The target is a DUF3427 domain-containing protein from Bacillota, possibly a single domain of the full protein.

Target sequence: MPFQRLSKQCCKTQISIIILEELVDFGISRYHANYCNRYQNTDLVLYQKYTYEDVCRLLNWERNEVPLNIGGYKFDKKTKTFPIFINYDKQNDISDTTKYEDHFVGDNHLIAISKSGRTIASEDVQNFLHAKERGIDVQLFVRKNKDDKISKEFYYLGRVNATGQVKEFVMPNTDKTAVEIEWVLDTPVREDIYEYIVNG

The site spans a helix, the loop leading into it, and a strand with its neighboring loops. The binder is a nanobody, and both chains are numbered sequentially.

Starting nanobody: QVQLVESGGGLVQAGGSLRLSCTASGRTDDIYSWAWFRQAPGKEREFLATVTPDDDDAYYMDSVKGRFTISRDKGKNTVYLQMDSLKPEDTAVYYCTAYQDGPTGERYWGQGTQVTVSS

Backbone model:
Amino acid sequence: MPFQRLSKQCCKTQISIIILEELVDFGISRYHANYCNRYQNTDLVLYQKYTYEDVCRLLNWERNEVPLNIGGYKFDKKTKTFPIFINYDKQNDISDTTKYEDHFVGDNHLIAISKSGRTIASEDVQNFLHAKERGIDVQLFVRKNKDDKISKEFYYLGRVNATGQVKEFVMPNTDKTAVEIEWVLDTPVREDIYEYIVNG
Amino acid sequence: QVQLVESGGGLVQAGGSLRLSCTASGRTDDIYSWAWFRQAPGKEREFLATVTPDDDDAYYMDSVKGRFTISRDKGKNTVYLQMDSLKPEDTAVYYCTAYQDGPTGERYWGQGTQVTVSS
């Protein structure tokens, strides 16, 4: 009786302590997974999907500057963050089409086109080309155009760096130029995401 | 509001040199950047070189890097293209272009100057 009674009471107490410790450990593990999976001093997680609004909030942009018209990219001077948003069209067999479109040339190498009317000397292009020395954080978000009917979210693909390869081109049927910029991703795109974006 | 006039084109033998000039007139305030393009028959206009406002940065296509040098004379609203070691494939009409900064931004093109490189 005393031994079994003490054993059952110790077992109840030990089970309660074990359950409490498991709840604390679960909370700690969930906290670490969320913050340990964050990409290199950002609140972003590789291959998670984000809306424009999510990105502005997670980059700590001012609330009153929720960008209704980010377009393809926007530089935030206060935070020195420069997110790029690409609506990726399926690559064709027609090389002329890819000549004037954003396209991957490998899982870590992207050719991206500036906004219309830009030159290499344009402020936004110069900020891209000199981002590292200017302390500007350039981040890549990509989605397929087909997905914009289902969701307004982009895959986060991490940071990108300009290689220094850059050229102007005359936009078809205009006298305006745009700028082609060559980018290298810090982290190659995970194969399943890459295949989905490029080929799916 | 801005007119660009190219000069210095002509016929030159392979291995030779030419210096193109482009002078802006009219409302030349706030010209922000200068560039040279060329167009061979049947081809699209091809970017060659540009110089940024502070003249410390010049950008070149690989096909002309080391042979061509872009520069400008801020006092004369003039940009130059020094072309050395010319090849027959450099034969084209060469266009000057300038971008004027402003709310809408305006890009102006010259009428072009012919460069012909004989073998």

Every structure and binding effect described here is a computational prediction, not a measurement. Each variant is made from, and compared with, the best design so far, called the template.

## Variant 1: Y59F

In CDR2, binder Tyr59 lies against target Ile120, Leu129 and Val166 and hydrogen-bonds to Gln126. Which way does Y59F shift affinity?

Result: Downward; predicted affinity drops sharply, and the template stays. No reliable binding arrangement emerges. Phenylalanine lacks only the hydroxyl, suggesting that this group helps anchor the ring.

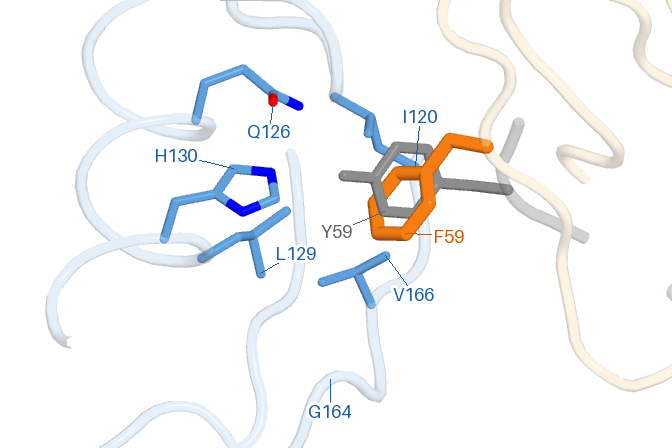
Y59F near target Ile120, Gln126, Leu129 and Val166, with the old side chain gray, the new one orange and target residues blue. The close-ups each come from a single predicted structure, whose polar contacts are dashed; the discussion ignores those that don't recur across predictions.

## Variant 2: Y32N

In CDR1, binder Tyr32 rests on target Ala121 and hydrogen-bonds to its backbone. Does Y32N compromise recognition?

Result: No, predicted recognition improves, and Y32N joins the template. Asn32 only grazes Ala121, but binder Ser33 gains contact with target Thr119. Removing the ring may let the loop settle closer.

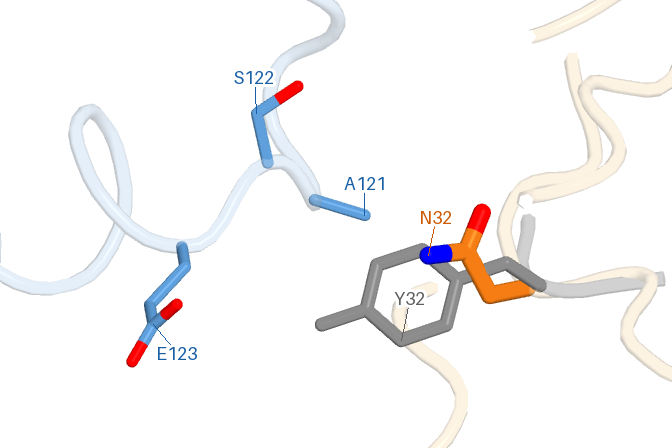
Y32N beside target Ala121, Ser122 and Glu123.

## Variant 3: D57E and R107Y

Binder Asp57 in CDR2 brushes target His130. Binder Arg107 in CDR3 forms a salt bridge with target Glu168 and a hydrogen bond with Thr177. How does a variant with D57E and R107Y compare with the template?

Result: It probably underperforms by a wide margin and is dropped. Its placement on the target is uncertain. Losing the salt bridge could contribute, but neither mutation is tested alone.

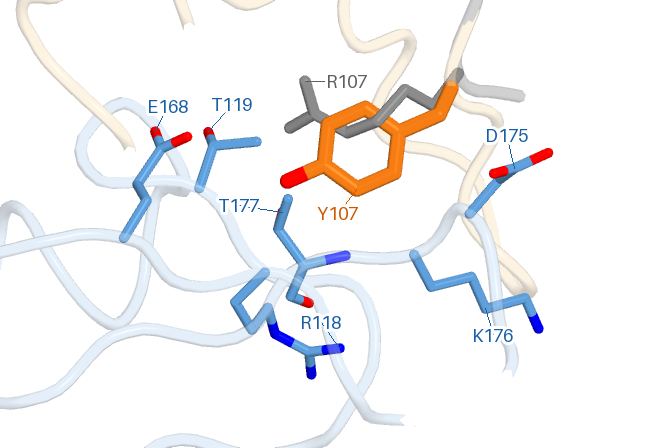
R107Y among target Thr119, Glu168 and Thr177.

## Variant 4: Y59I

Binder Tyr59 still covers target Ile120, Leu129 and Val166, and now hydrogen-bonds to His130. Could Y59I weaken the interaction?

Result: Yes, weaker binding is expected, so tyrosine stays. Ile59 reaches Ile120 and Val166 but loses Leu129 and the hydrogen bond, while binder Ser33 loses its packing against target Thr119. A shorter, nonpolar side chain apparently cannot span this patch.

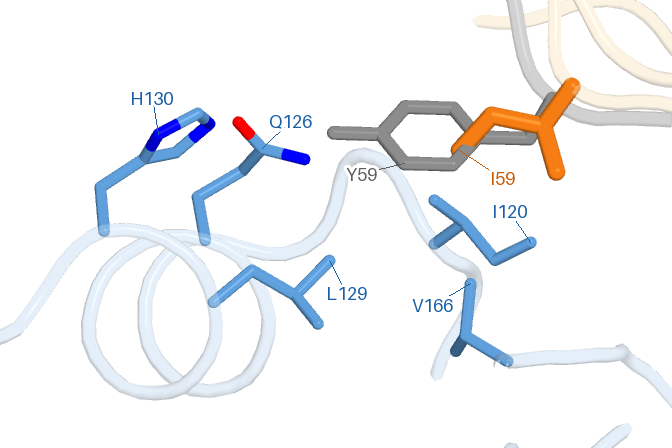
Y59I with target Ile120, Leu129, His130 and Val166.

## Variant 5: T50F and T52F

In CDR2, binder Thr50 sits against target Ile120, and binder Thr52 against target Ala121. If we make T50F and T52F, do we lose affinity?

Result: Yes, computed affinity falls steeply, and both are discarded. No dependable complex is found. Two aromatic rings may be too bulky here, though either could be responsible.

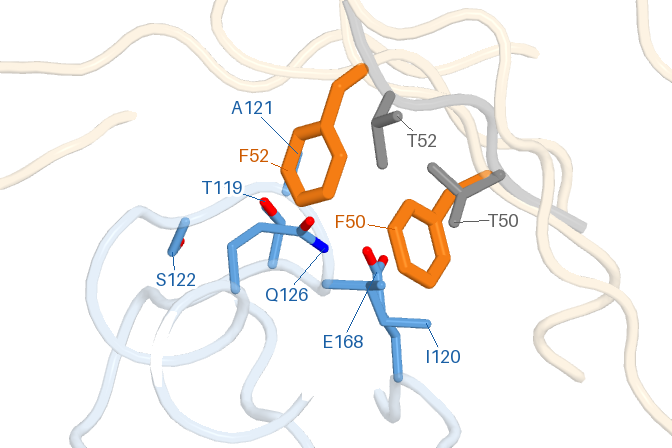
T50F and T52F near target Ile120, Ala121 and Gln126.

## Variant 6: S33T and T52V

Binder Ser33 touches and hydrogen-bonds to target Thr119, while binder Thr52 meets target Ala121. In which direction do S33T and T52V move affinity?

Result: Downward; a large drop is predicted, and the template is unchanged. The variant has no convincing placement, leaving no contacts to explain why such modest changes cost so much.

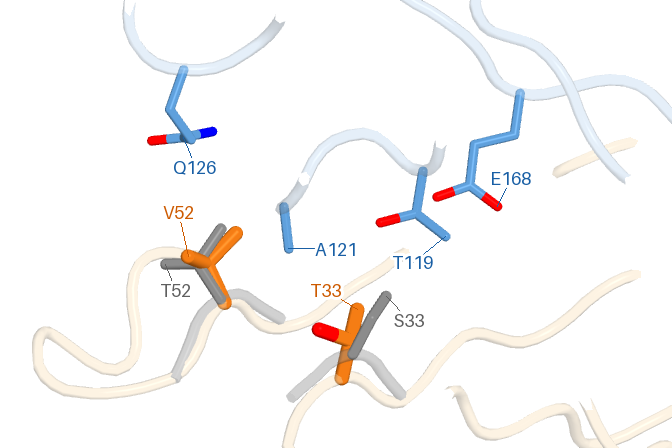
S33T and T52V with target Thr119, Ala121 and Gln126.

## Variant 7: D57R and P103D

Binder Asp57 lightly touches target His130, and binder Pro103 in CDR3 has no lasting target contact. Do D57R and P103D compromise recognition?

Result: No, modelled recognition improves, and both enter the template. Arg57 still only brushes His130, and Asp103 finds no steady partner, so the contacts do not explain the gain.

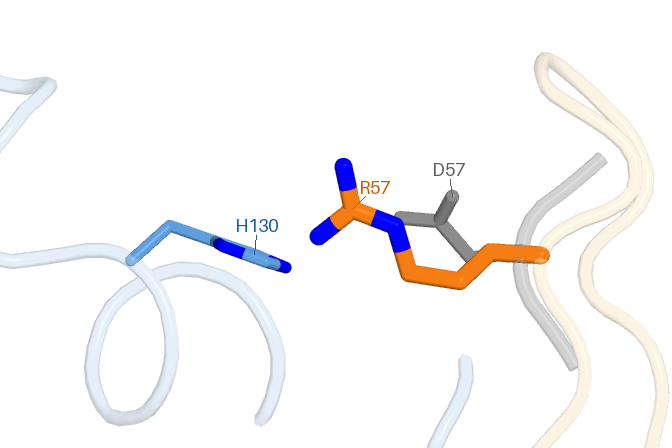
D57R beside target His130.

## Variant 8: A35L

Binder Ala35, at the end of CDR1, just reaches target Glu168. How does A35L fare against the template?

Result: It is predicted to perform far worse, so alanine stays. The binder has no well-defined position on the target. Leucine may crowd a tight space beside the charged glutamate.

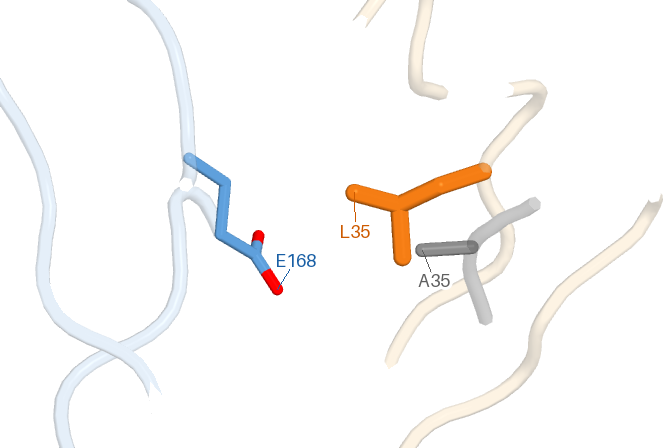
A35L beside target Glu168.

## Variant 9: S33N and R57L

Binder Ser33 rests against target Thr119, and binder Arg57 skims target His130. Could S33N with R57L weaken the interaction?

Result: Yes, much weaker binding is predicted, and the pair is rejected. The binder shifts, placing Asn33 on target Ala121 and Leu57 on target His130 and Glu133. Binder Asp55 gains a salt bridge to target Arg134, and binder Tyr59 a hydrogen bond to the backbone of target Gly164.

However, binder Phe37 and Arg45 lose their packing against target Val170, and Phe37 also leaves target Glu168. These framework losses may outweigh the gains, though neither mutation can be singled out.

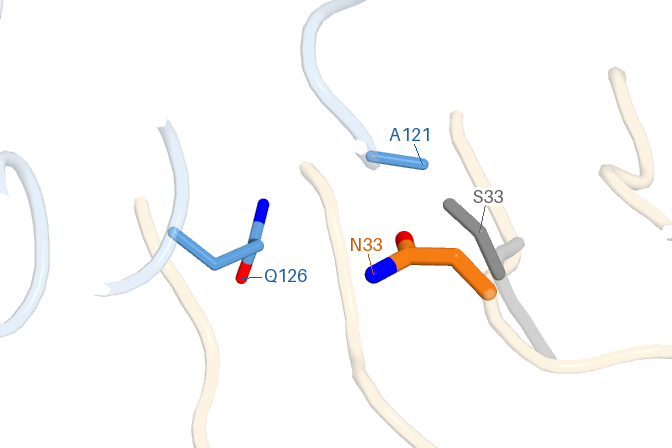
S33N near target Ala121 and Gln126.

## Variant 10: N32S

Binder Asn32 makes only glancing contact with target Ala121. If we make N32S, do we lose affinity?

Result: No, predicted affinity is about the same, and the template keeps Asn32. Serine touches Ala121 just as lightly, suggesting that either small polar residue serves.

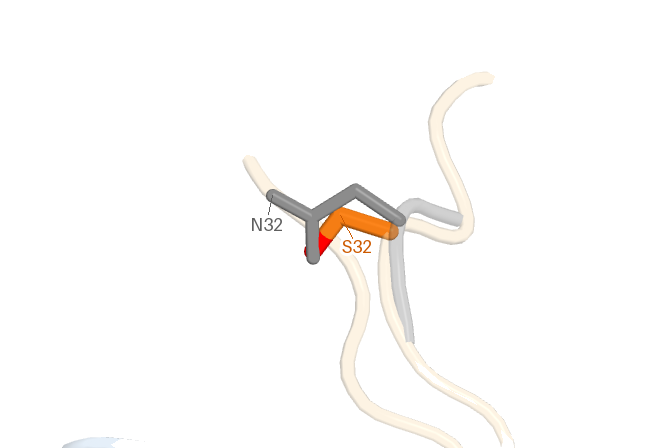
Close-up of N32S in the binder.

## Variant 11: T52V and Y99N

Binder Thr52 contacts target Ala121, and binder Tyr99 in CDR3 leans on target Thr119. Which way do T52V and Y99N shift affinity?

Result: Upward; affinity is expected to rise, and both are carried forward. Val52 touches target Gln126 as well as Ala121, while Asn99 retains the Thr119 contact. Swapping threonine's hydroxyl for a methyl may improve the fit, but Y99N could also contribute.

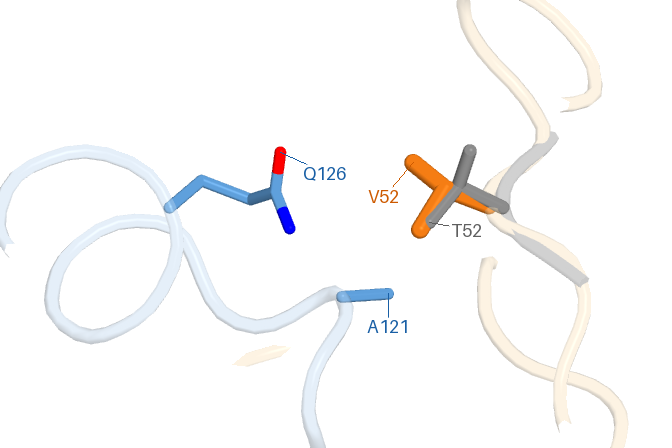
T52V with target Ala121 and Gln126.

## Variant 12: A35S

Binder Ala35 remains in faint contact with target Glu168. Does A35S compromise recognition?

Result: Yes, predicted recognition suffers, and alanine is retained. Ser35 hydrogen-bonds to Glu168, but binder Trp109 loses its packing against target Asp175. Even a small addition here may disturb the neighboring framework contacts.

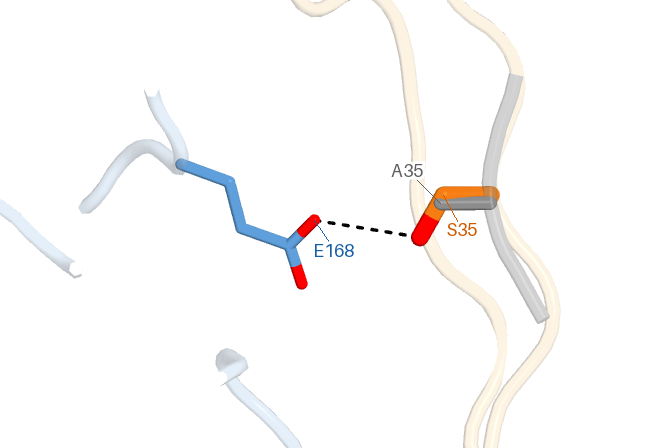
A35S beside target Glu168.

## Variant 13: Y59W

Binder Tyr59 spans target Ile120, Leu129 and Val166 and hydrogen-bonds to His130. How does Y59W compare with the template?

Result: It probably underperforms, so tyrosine stays. Trp59 keeps the hydrophobic contacts but lacks the hydrogen bond. As with phenylalanine and isoleucine, the missing hydroxyl is a plausible cause.

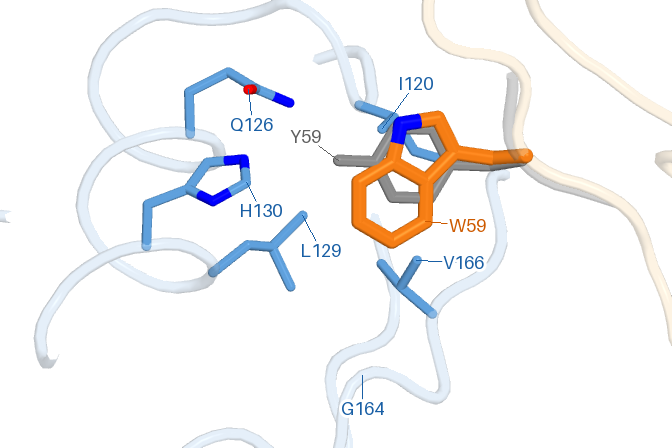
Y59W among target Ile120, Leu129, His130 and Val166.

## Variant 14: G102T

Binder Gly102 in CDR3 has no consistent partner on the target. Could G102T weaken the interaction?

Result: Unlikely; computed binding stays similar, and glycine remains. Thr102 finds no partner either, which may be why the added side chain matters little.

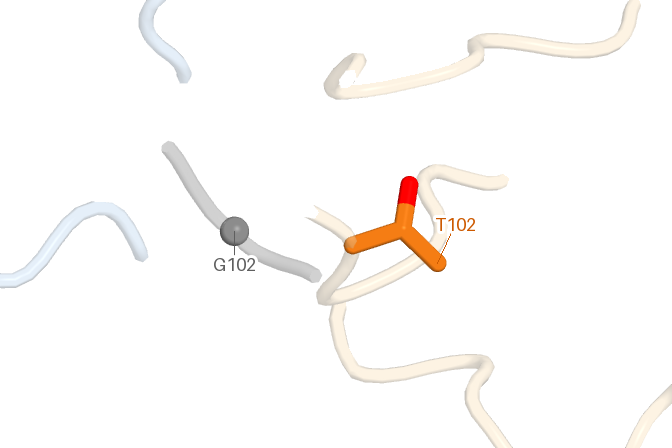
Close-up of G102T in the binder.

## Variant 15: P53I

Binder Pro53 in CDR2 grazes target Ala121. If we make P53I, do we lose affinity?

Result: No, modelled affinity roughly holds, and the template keeps proline. Ile53 makes no lasting contact. Binder Arg57 gains a salt bridge to target Glu133 while binder Phe37 loses its packing against target Glu168, changes that may cancel.

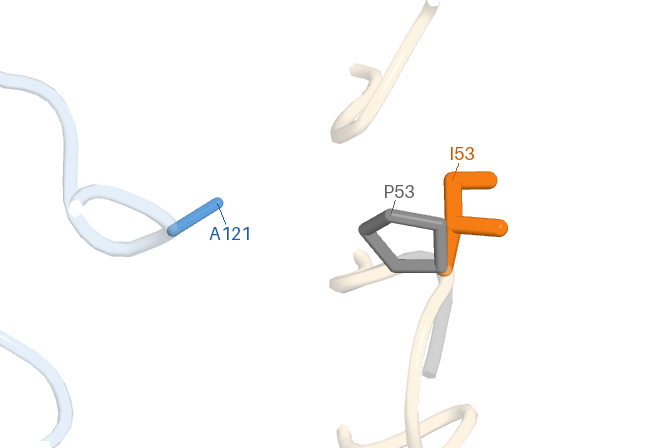
P53I beside target Ala121.

## Variant 16: D56G and R107H

Binder Asp56 in CDR2 has no steady partner, while binder Arg107 pairs with target Glu168 and hydrogen-bonds to Thr177. In which direction do D56G and R107H move affinity?

Result: Neither; predicted affinity is about unchanged, and the pair is not adopted. His107 lacks the salt bridge but hydrogen-bonds to the backbone of target Gly117 and lies against Lys176 and Thr177. These contacts may compensate, although the effect of D56G is unknown.

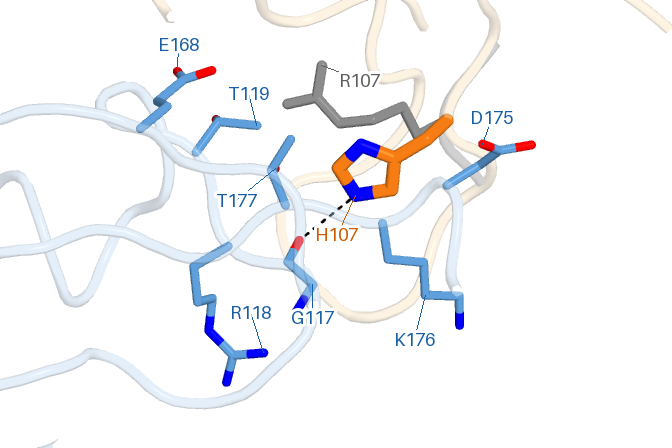
R107H among target Gly117, Glu168, Lys176 and Thr177.

## Variant 17: S33N

Binder Ser33 now only brushes target Thr119 and Ala121. Does S33N compromise recognition?

Result: No, predicted recognition improves, and S33N joins the template. Asn33 sits against both residues and hydrogen-bonds to Thr119, probably helped by its longer reach. Binder Asp103 gains contact with target Ser122, and binder Arg107 replaces binder Asn99 against Thr119. The earlier loss with S33N may therefore reflect R57L or the different template.

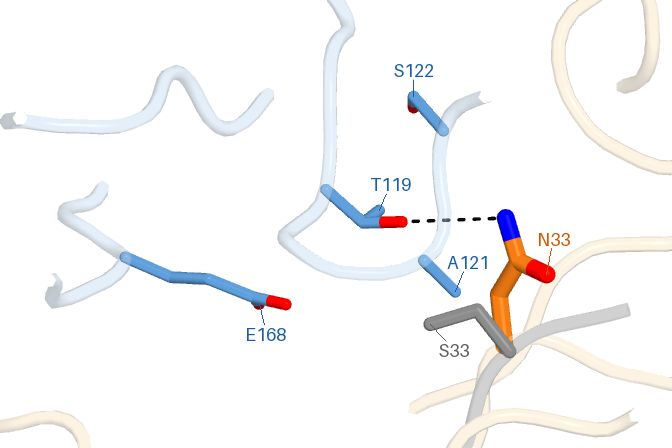
S33N with target Thr119, Ala121 and Ser122.

## What this target wants from a binder

The best design carries Y32N, S33N, T52V, D57R, Y99N and P103D. It is predicted to bind far better than the starting nanobody, and its interface is modelled with confidence.

Final nanobody: QVQLVESGGGLVQAGGSLRLSCTASGRTDDINNWAWFRQAPGKEREFLATVVPDDDRAYYMDSVKGRFTISRDKGKNTVYLQMDSLKPEDTAVYYCTANQDGDTGERYWGQGTQVTVSS

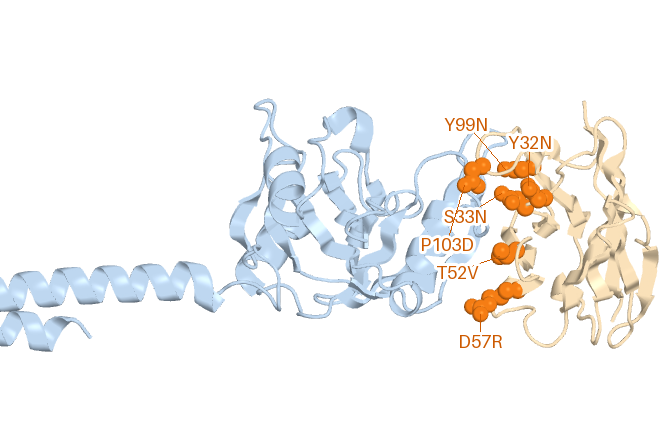
The final complex, with the target pale blue, the binder pale orange and the mutated side chains as orange spheres.

The predictions favor tyrosine at binder position 59, with its ring over target Ile120, Leu129 and Val166 and its hydroxyl bonded to His130. Along the target's Thr119 to Ala121 loop, they favor compact binder side chains: asparagine or serine at 32, asparagine at 33, threonine at 50, and valine at 52 together with asparagine at 99. Binder Arg57 and Asp103 are favored as a pair, with Asp103 ultimately hydrogen-bonding to target Ser122 and the Glu123 backbone, despite the like charge of Asp124 nearby.

The framework, never mutated here, supplies much of the remaining modelled interface. Binder Phe37, Phe47, Met61 and Trp109 cover the target strand from Lys167 to Val170, while binder Glu44 and Arg45 form salt bridges with target Lys99 and Asp175, respectively. From CDR3, Arg107 engages target Glu168 and Thr177, though histidine is tolerated alongside D56G.

The predictions argue against replacing binder Tyr59, enlarging Ala35, or placing phenylalanines at both 50 and 52. They also caution against new polar contacts that come at the expense of framework packing.